# Mutating a nanobody against the YcfA protein

The site on YcfA, a predicted RNA-binding protein of the HicA-like family from Bacillota, posed a problem of mixed chemistry. Aspartates and a glutamate lay among lysines and an arginine, with only a few nonpolar side chains between them. A binder had to accommodate both kinds of charge and still find surface to pack against.

Target sequence: MAGVDKIVDKMKRQPNNISFPEAKKVLEKYGYEEKRSKGSHHIFKNPDTKDRMPLPRQSPLKPYLVRDVLKRIGEE

Starting nanobody (VHH) sequence: ELQLVESGGGLVQAGGSLTVSCAASGFISRIISMGWSRQAPGKERELVAMIDLFGTKNYADTVEGRFTISRDNAKNTLYLQMNSLKPEDTAMYYCVAVAPRRPSRSGGLEKYWGQGTQVTVSG

Backbone model:
């Protein structure tokens, strides 16, 4: 989808300016499901691979987390 | 094209050990996760173990503590070391790889499967 594509481009161009909702939208496009947990982190799980991505509810996200999202979708 | 070829299956006595291997070739640079699933006769396919890009390993509860997944990146080969085998572990074991769908930016992930290797645990 064009919206997720633009967010992926933004992740590469501005990794220090990515919000939690933007990262969530990308992860969901690639099959991750948000599982709410107690505390500051939400766990995104891929039910087919069992891969888990902990993501804090912070905006902006720290750049290393943005890079981890890019790796998980093959865009590193 | 991504290809996965399993080997190392066979017959083993209960309590024994066996290692199965999966050789990956083709577009292997796009793989973000690899693992093993198994299917026993009359049962649904069950995910057994996965290893991701960061080396994080995940196991089904039924095999945790007994099975170890590992990957040799130089050989593009995935292994499953199976210890303390039980008759209930008898199944066809399939290598699975997960990669982004092509073409790039299509969204979604796609699973690629090998043809399987049979593991039979007697006794």

All structures and binding effects described here were computed, and none was measured. Residues are numbered sequentially along each chain, not by an antibody scheme.

In the starting model, the binder's CDR2 lay against target T49, K50, K71 and R72. Its CDR3 reached target Y30, D48 and an acidic cluster formed by D5, D9 and E75.

## Design 1: R105Y

With R105Y in CDR3, predicted affinity fell. The arginine had formed salt bridges with target D5, D9 and E75, hydrogen-bonded to the D5 backbone and rested against V8. The tyrosine variant could not be placed reliably, probably in part because a neutral ring could not replace that charge pairing.

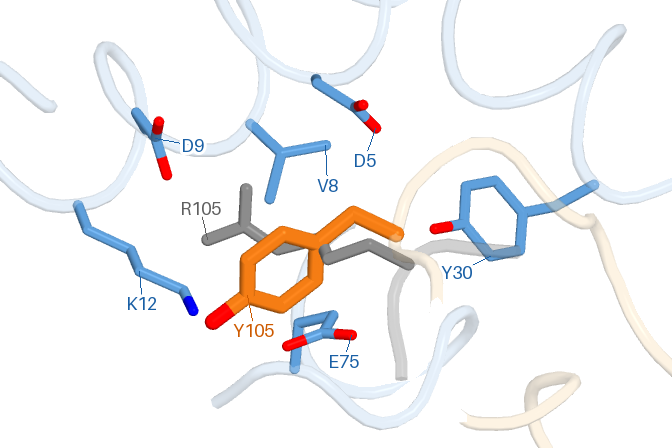
R105Y beside target D5, D9 and E75, with the old side chain in gray, the new one in orange and target residues in blue. Dashes in these pictures mark polar contacts in a single prediction; the text follows the consensus of the predictions, so the two can differ.

## Design 2: L53S and L109M

L53S in CDR2 and L109M in CDR3 together improved the modelled interface greatly. Binder L53 had leaned on target K71, which the serine only grazed. M109 kept the leucine's contact with target Y30, and binder V98 gained one with target D48. Flexible, unbranched methionine may have fitted better beside the aromatic ring. Both mutations were carried forward.

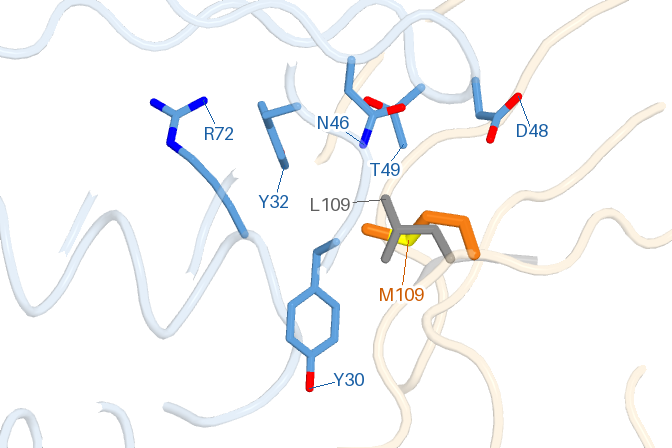
L109M near target Y30, D48 and T49.

## Design 3: M109L

The reversion M109L, with S53 retained, came out far behind in the prediction. Leucine still touched target Y30, but binder V98 lost target D48 and binder S33 lost its packing against target T49. A new hydrogen bond from binder R30 to the target G74 backbone did not compensate. This isolated the value of M109, which apparently let other residues settle against the target.

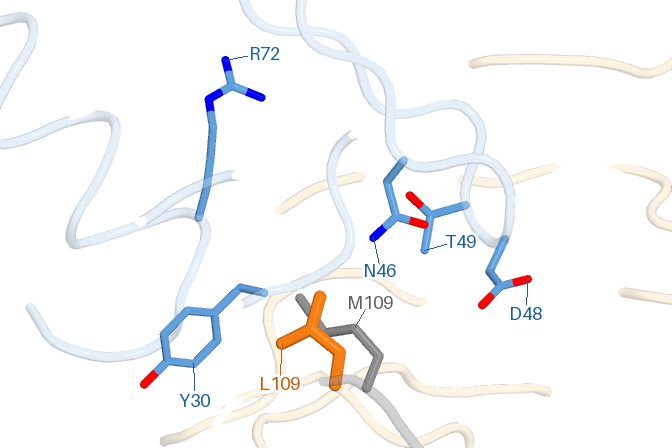
M109L with target Y30, D48 and T49.

## Design 4: S104G

S104G in CDR3 was predicted to diminish binding sharply. The serine had only brushed target E75, so its contacts did not explain why the variant lacked a dependable pose. Glycine may have loosened the backbone next to binder R105.

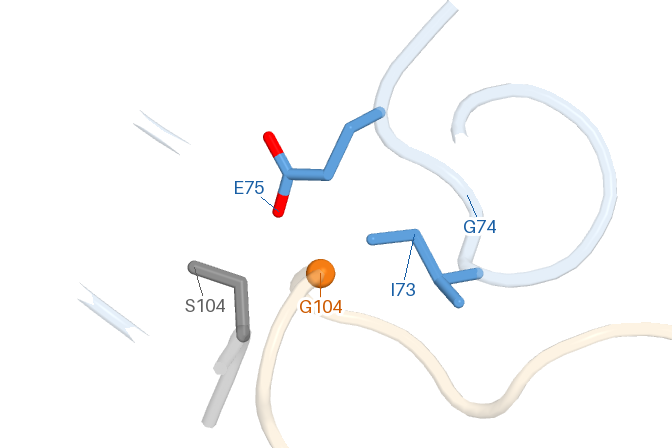
S104G beside target I73, G74 and E75.

## Design 5: S33L and R105H

When S33L in CDR1 was combined with R105H, the modelled interface deteriorated badly. Binder S33 had hydrogen-bonded to the target T49 backbone, which a leucine side chain cannot do. Histidine, short and mostly neutral, was an unlikely substitute for arginine at the acidic cluster. No reliable complex emerged, and the two effects could not be separated.

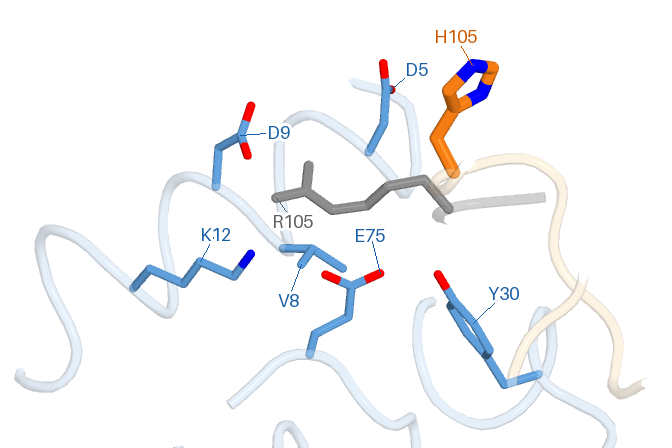
R105H among target D5, V8, D9 and E75.

## Design 6: K111E

Predicted affinity fell steeply with K111E in CDR3. The lysine had formed a salt bridge with target D48, and the variant had no well-defined placement. Reversing the charge presumably turned attraction into repulsion.

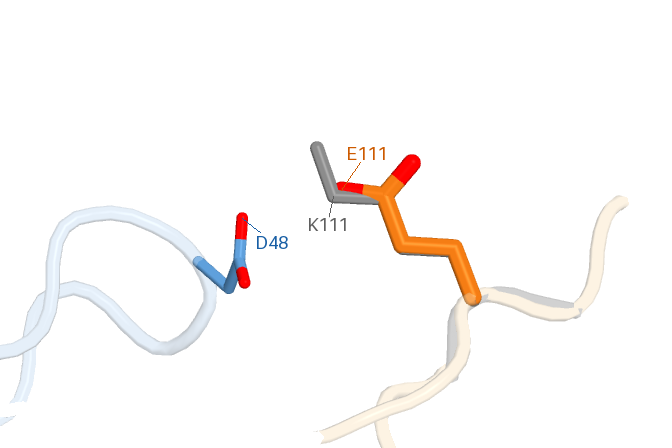
K111E near target D48, with the variant laid onto the earlier design's pose.

## Design 7: S53T and G108M

S53T in CDR2 with G108M in CDR3 finished far behind the best design so far in the prediction. Binder S53 had scarcely reached target K71, whereas binder G108 had shared a backbone hydrogen bond with target K29. A large side chain might have obstructed that close approach, but the pose was uncertain and neither mutation was tested alone.

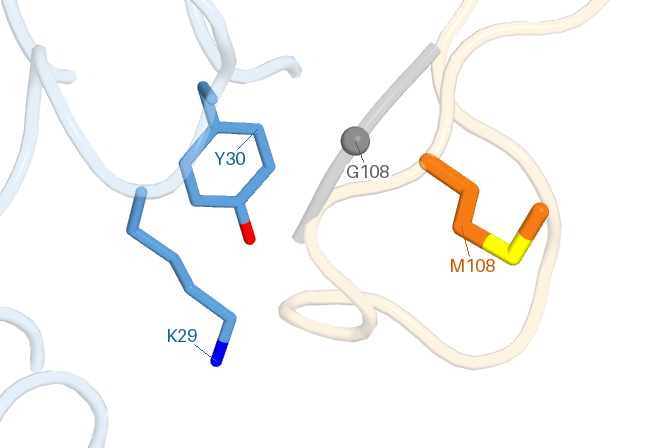
G108M next to target K29 and Y30.

## Design 8: M50K and V98D

M50K in CDR2 and V98D in CDR3 were predicted to diminish binding greatly. Both new residues still touched target T49, but binder position 50 lost target K50 and position 98 lost target D48. Each mutation had put a like charge near a former partner, so repulsion was plausible. Elsewhere, binder L47 lost target K50 and binder F54 lost target K71, while R105 gave up its salt bridge to target D5 and gained a backbone hydrogen bond to target K29.

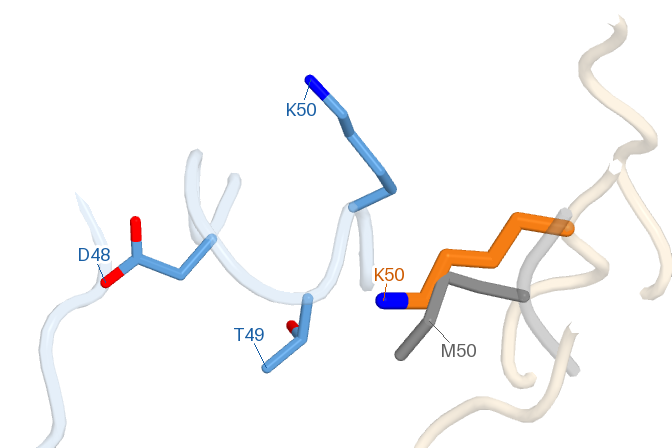
Binder M50K facing target D48, T49 and K50.

## Design 9: V98Q and P100V

The modelled interface deteriorated severely with the CDR3 pair V98Q and P100V. Binder V98 had rested on target D48 and T49, and binder P100 on target Y30. The variant could not be positioned with confidence. A longer, polar side chain at 98, the loss of proline's rigidity, or both could have been responsible.

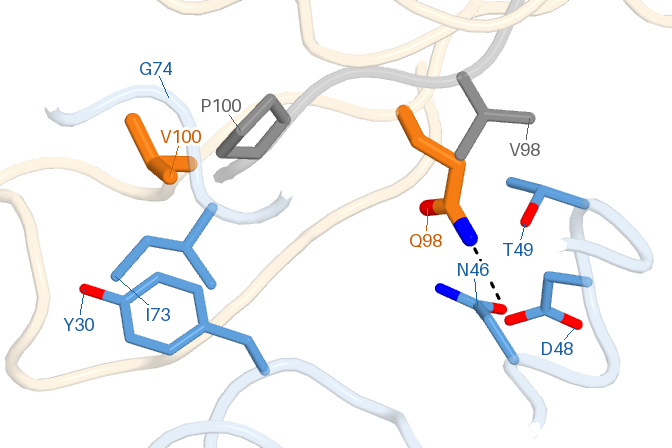
V98Q and P100V near target Y30, D48, T49 and I73.

## Design 10: R105L

R105L caused a large fall in predicted affinity. Leucine could in principle have kept the nonpolar contact with target V8, but it offered no charge to D5, D9 or E75. The lack of a convincing pose suggested that hydrophobic bulk was not enough here.

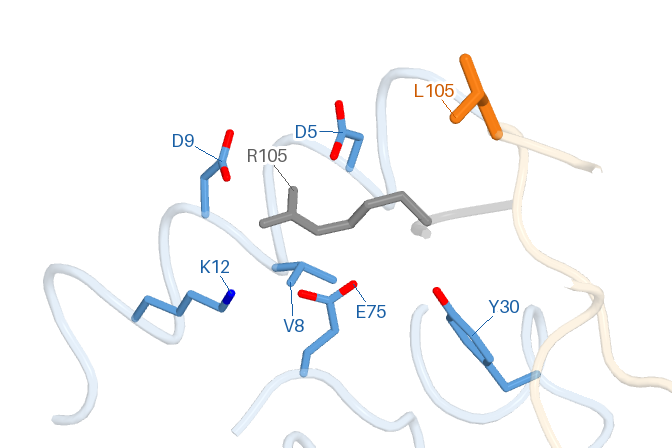
R105L superimposed on the earlier design's pose, beside target D5, V8, D9 and E75.

## Design 11: I32L and S33A

With I32L and S33A in CDR1, predicted affinity rose. Binder I32 had only skimmed target T49, K71, R72 and G74, whereas leucine settled against target I73. Alanine gave up the serine's hydrogen bond but stayed in contact with target T49, although binder M50 lost its contact with that residue. The new hydrophobic pairing may have outweighed these losses, though neither mutation was isolated. Both were kept.

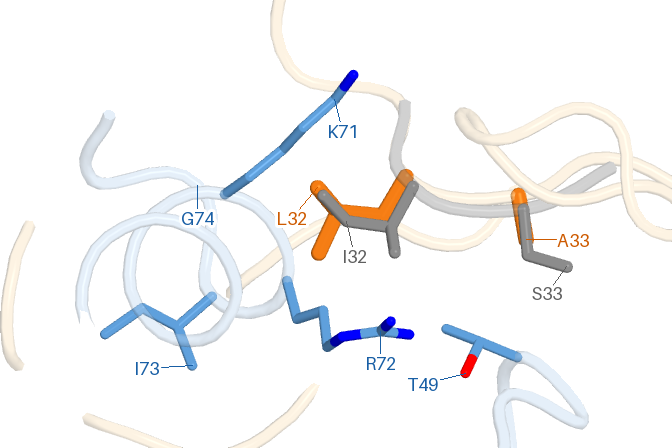
I32L and S33A with target T49, R72 and I73.

## Design 12: S104R and R105Y

S104R together with R105Y came out behind in the prediction. Binder S104, which by now hydrogen-bonded to target E75, became an arginine that formed a salt bridge with it, though close to positive target K12. Y105 lay against target D5 and V8 and hydrogen-bonded to D9. The pair seemed to replace R105 only in part, leaving D5 and D9 without their salt bridges.

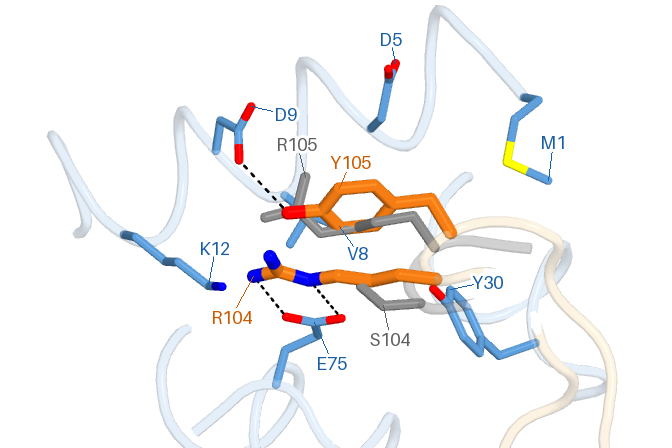
S104R and R105Y among target D5, D9, K12 and E75.

## Design 13: N58D and M109L

N58D in CDR2, combined with M109L, was predicted to diminish binding markedly. Binder N58 had touched target K50, and binder M109 had spanned target Y30 and D48. Although aspartate might have attracted the lysine, no trustworthy pose resulted. The outcome was consistent with the earlier cost of M109L and left the effect of N58D unknown.

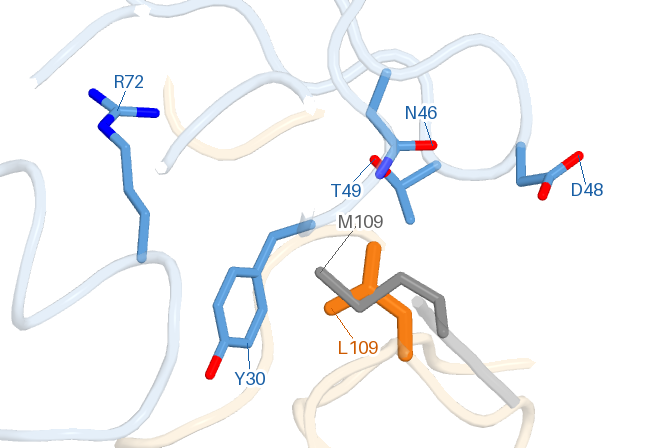
M109L beside target Y30, N46 and D48.

## Design 14: L32N

L32N made the modelled interface deteriorate substantially. Asparagine exchanged packing against target I73 for hydrogen bonds to target Y32 and the R72 backbone. Binder P100 picked up I73 and binder M50 shifted from target K50 to T49, while binder V98 and S104 lost their links to target D48 and E75, respectively. The new bonds probably did not repay the lost packing and the cost of stripping water from an amide.

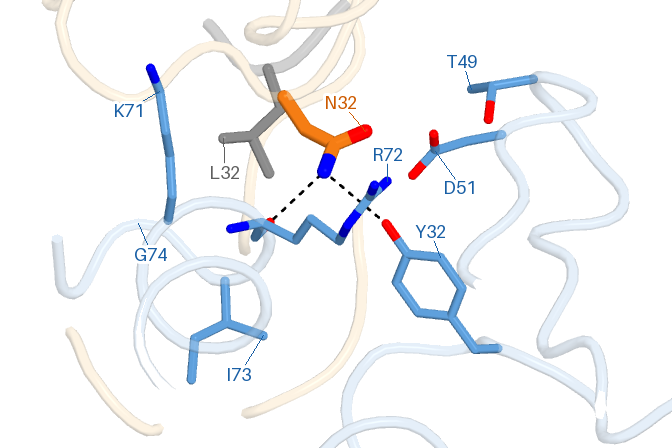
Binder L32N near target Y32, R72 and I73.

## Design 15: A33Q and V98N

Predicted affinity fell a long way with A33Q and V98N. Glutamine made only glancing contacts around target T49, where alanine had packed, and N98 kept target T49 but lost D48. Target D48 also lost its contact with binder M109 and its salt bridge with binder K111, which hydrogen-bonded to its backbone instead. One or both amides seemed to fit this loop poorly.

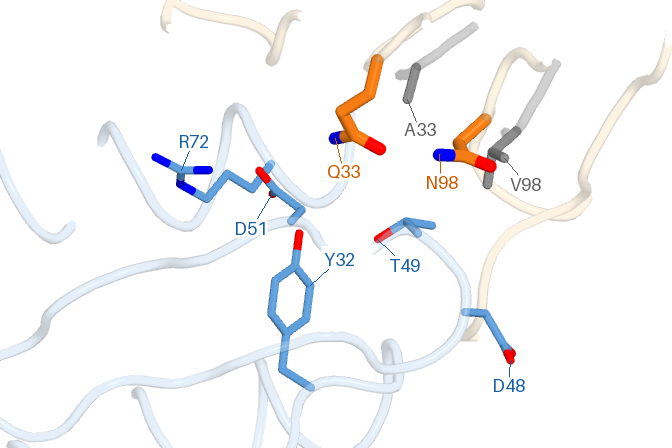
A33Q and V98N around target D48, T49 and D51.

## Design 16: S104R

On its own, S104R landed far behind the best design so far in the prediction. In place of the serine's hydrogen bond to target E75, R104 formed salt bridges with target D5, D9 and E75, and binder R102 also reached E75. However, binder R105 lost its D9 salt bridge, its V8 contact and its hydrogen bond to the D5 backbone. The adjacent arginines apparently competed for one site, which would also fit the milder setback when position 105 was tyrosine.

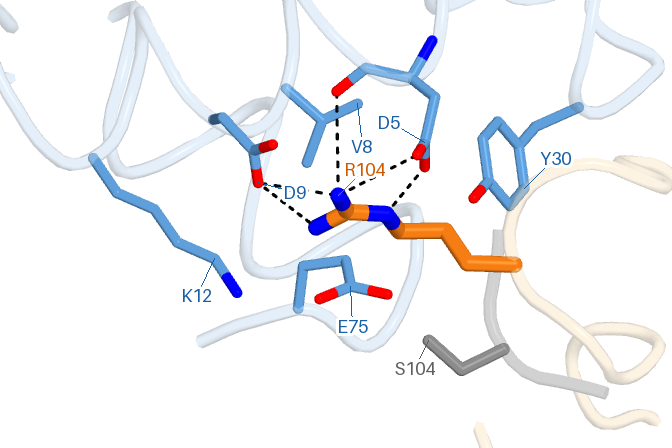
S104R facing target D5, V8, D9 and E75.

## Design 17: R105K and M109R

Under R105K and M109R, the modelled interface deteriorated sharply, and the binder's placement became uncertain. Lysine kept the charge at the acidic cluster but lacked arginine's broad hydrogen-bonding group. R109 introduced a charge where methionine had lain against target Y30 and D48. Either mutation could have accounted for the loss.

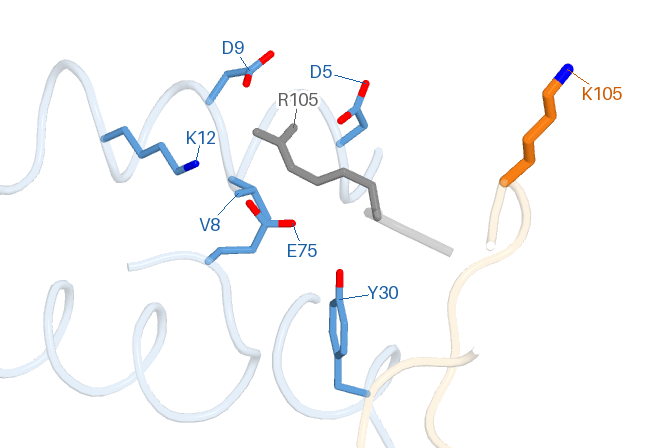
R105K overlaid on the earlier design's pose, near target D5, D9 and E75.

## Design 18: D52Q

D52Q in CDR2 was predicted to boost binding. The aspartate had sat near target D51, another negative charge. Neutral glutamine packed against target D51 and T49 and hydrogen-bonded to the T49 backbone. The gain probably came from relieving repulsion while adding contact, and the mutation was retained.

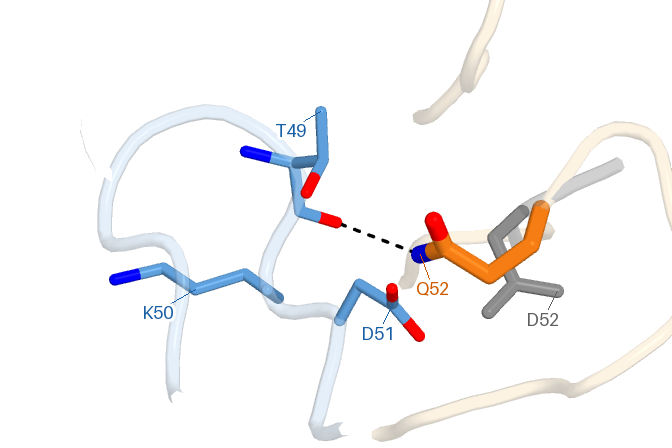
D52Q beside target T49, K50 and D51.

## Design 19: G107L

With G107L in CDR3, predicted affinity fell heavily. Leucine lay against target K29 and Y30, which glycine had hardly reached, so the contacts alone did not explain the result. The loop may have needed glycine's backbone freedom.

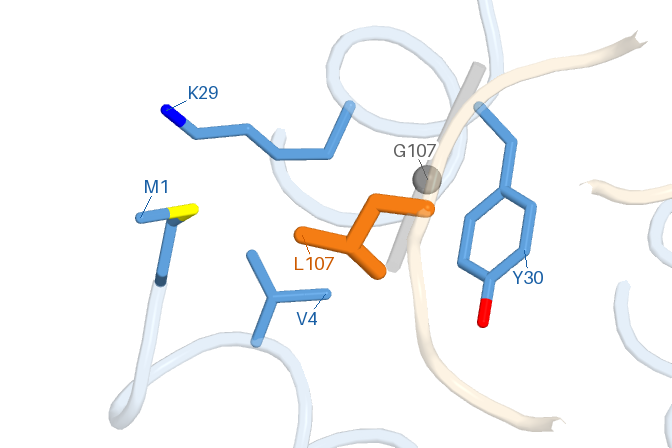
G107L next to target K29 and Y30.

## The final design: I32L, S33A, D52Q, L53S and L109M

Design 18 was the best overall. It came out far ahead of the starting nanobody in the prediction, with a confidently modelled interface.

Final sequence: ELQLVESGGGLVQAGGSLTVSCAASGFISRILAMGWSRQAPGKERELVAMIQSFGTKNYADTVEGRFTISRDNAKNTLYLQMNSLKPEDTAMYYCVAVAPRRPSRSGGMEKYWGQGTQVTVSG

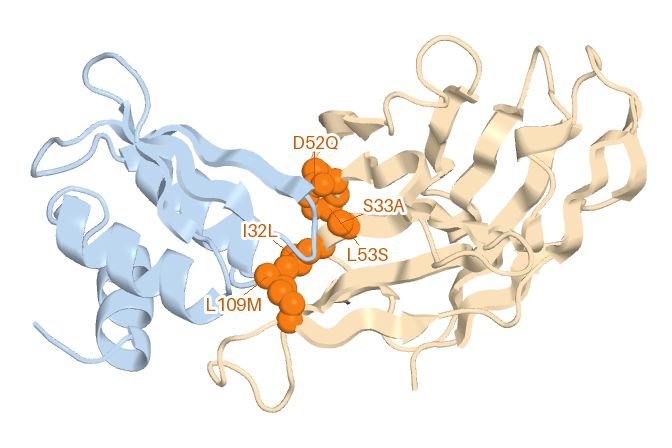
The whole final complex, with the target in pale blue, the binder in pale orange and the side chains that differ from the start as orange spheres.

## What this target wants from a binder

The predictions favored precisely placed positive charges on the binder: arginine at 105 for target D5, D9 and E75, and lysine at 111 for target D48. Every design that replaced either one fell behind, as did adding a second arginine at 104.

Around the target stretch from D48 to D51, they otherwise favored uncharged binder residues: small A33, nonpolar M50 and V98, and Q52 with its hydrogen bond to the target backbone. Methionine was preferred to leucine at 109 against target Y30, and leucine to asparagine at 32 against target I73. Binder F54, never varied, covered target K71 and R72.

The predictions argued against like charges facing target D48, K50 or D51, and against polar replacements at binder positions 32 and 98, although 98 was only changed alongside other positions. They also favored keeping binder S104, G107 and G108, the last with its backbone bond to target K29. Extra contacts were not enough to raise predicted affinity when they displaced existing ones.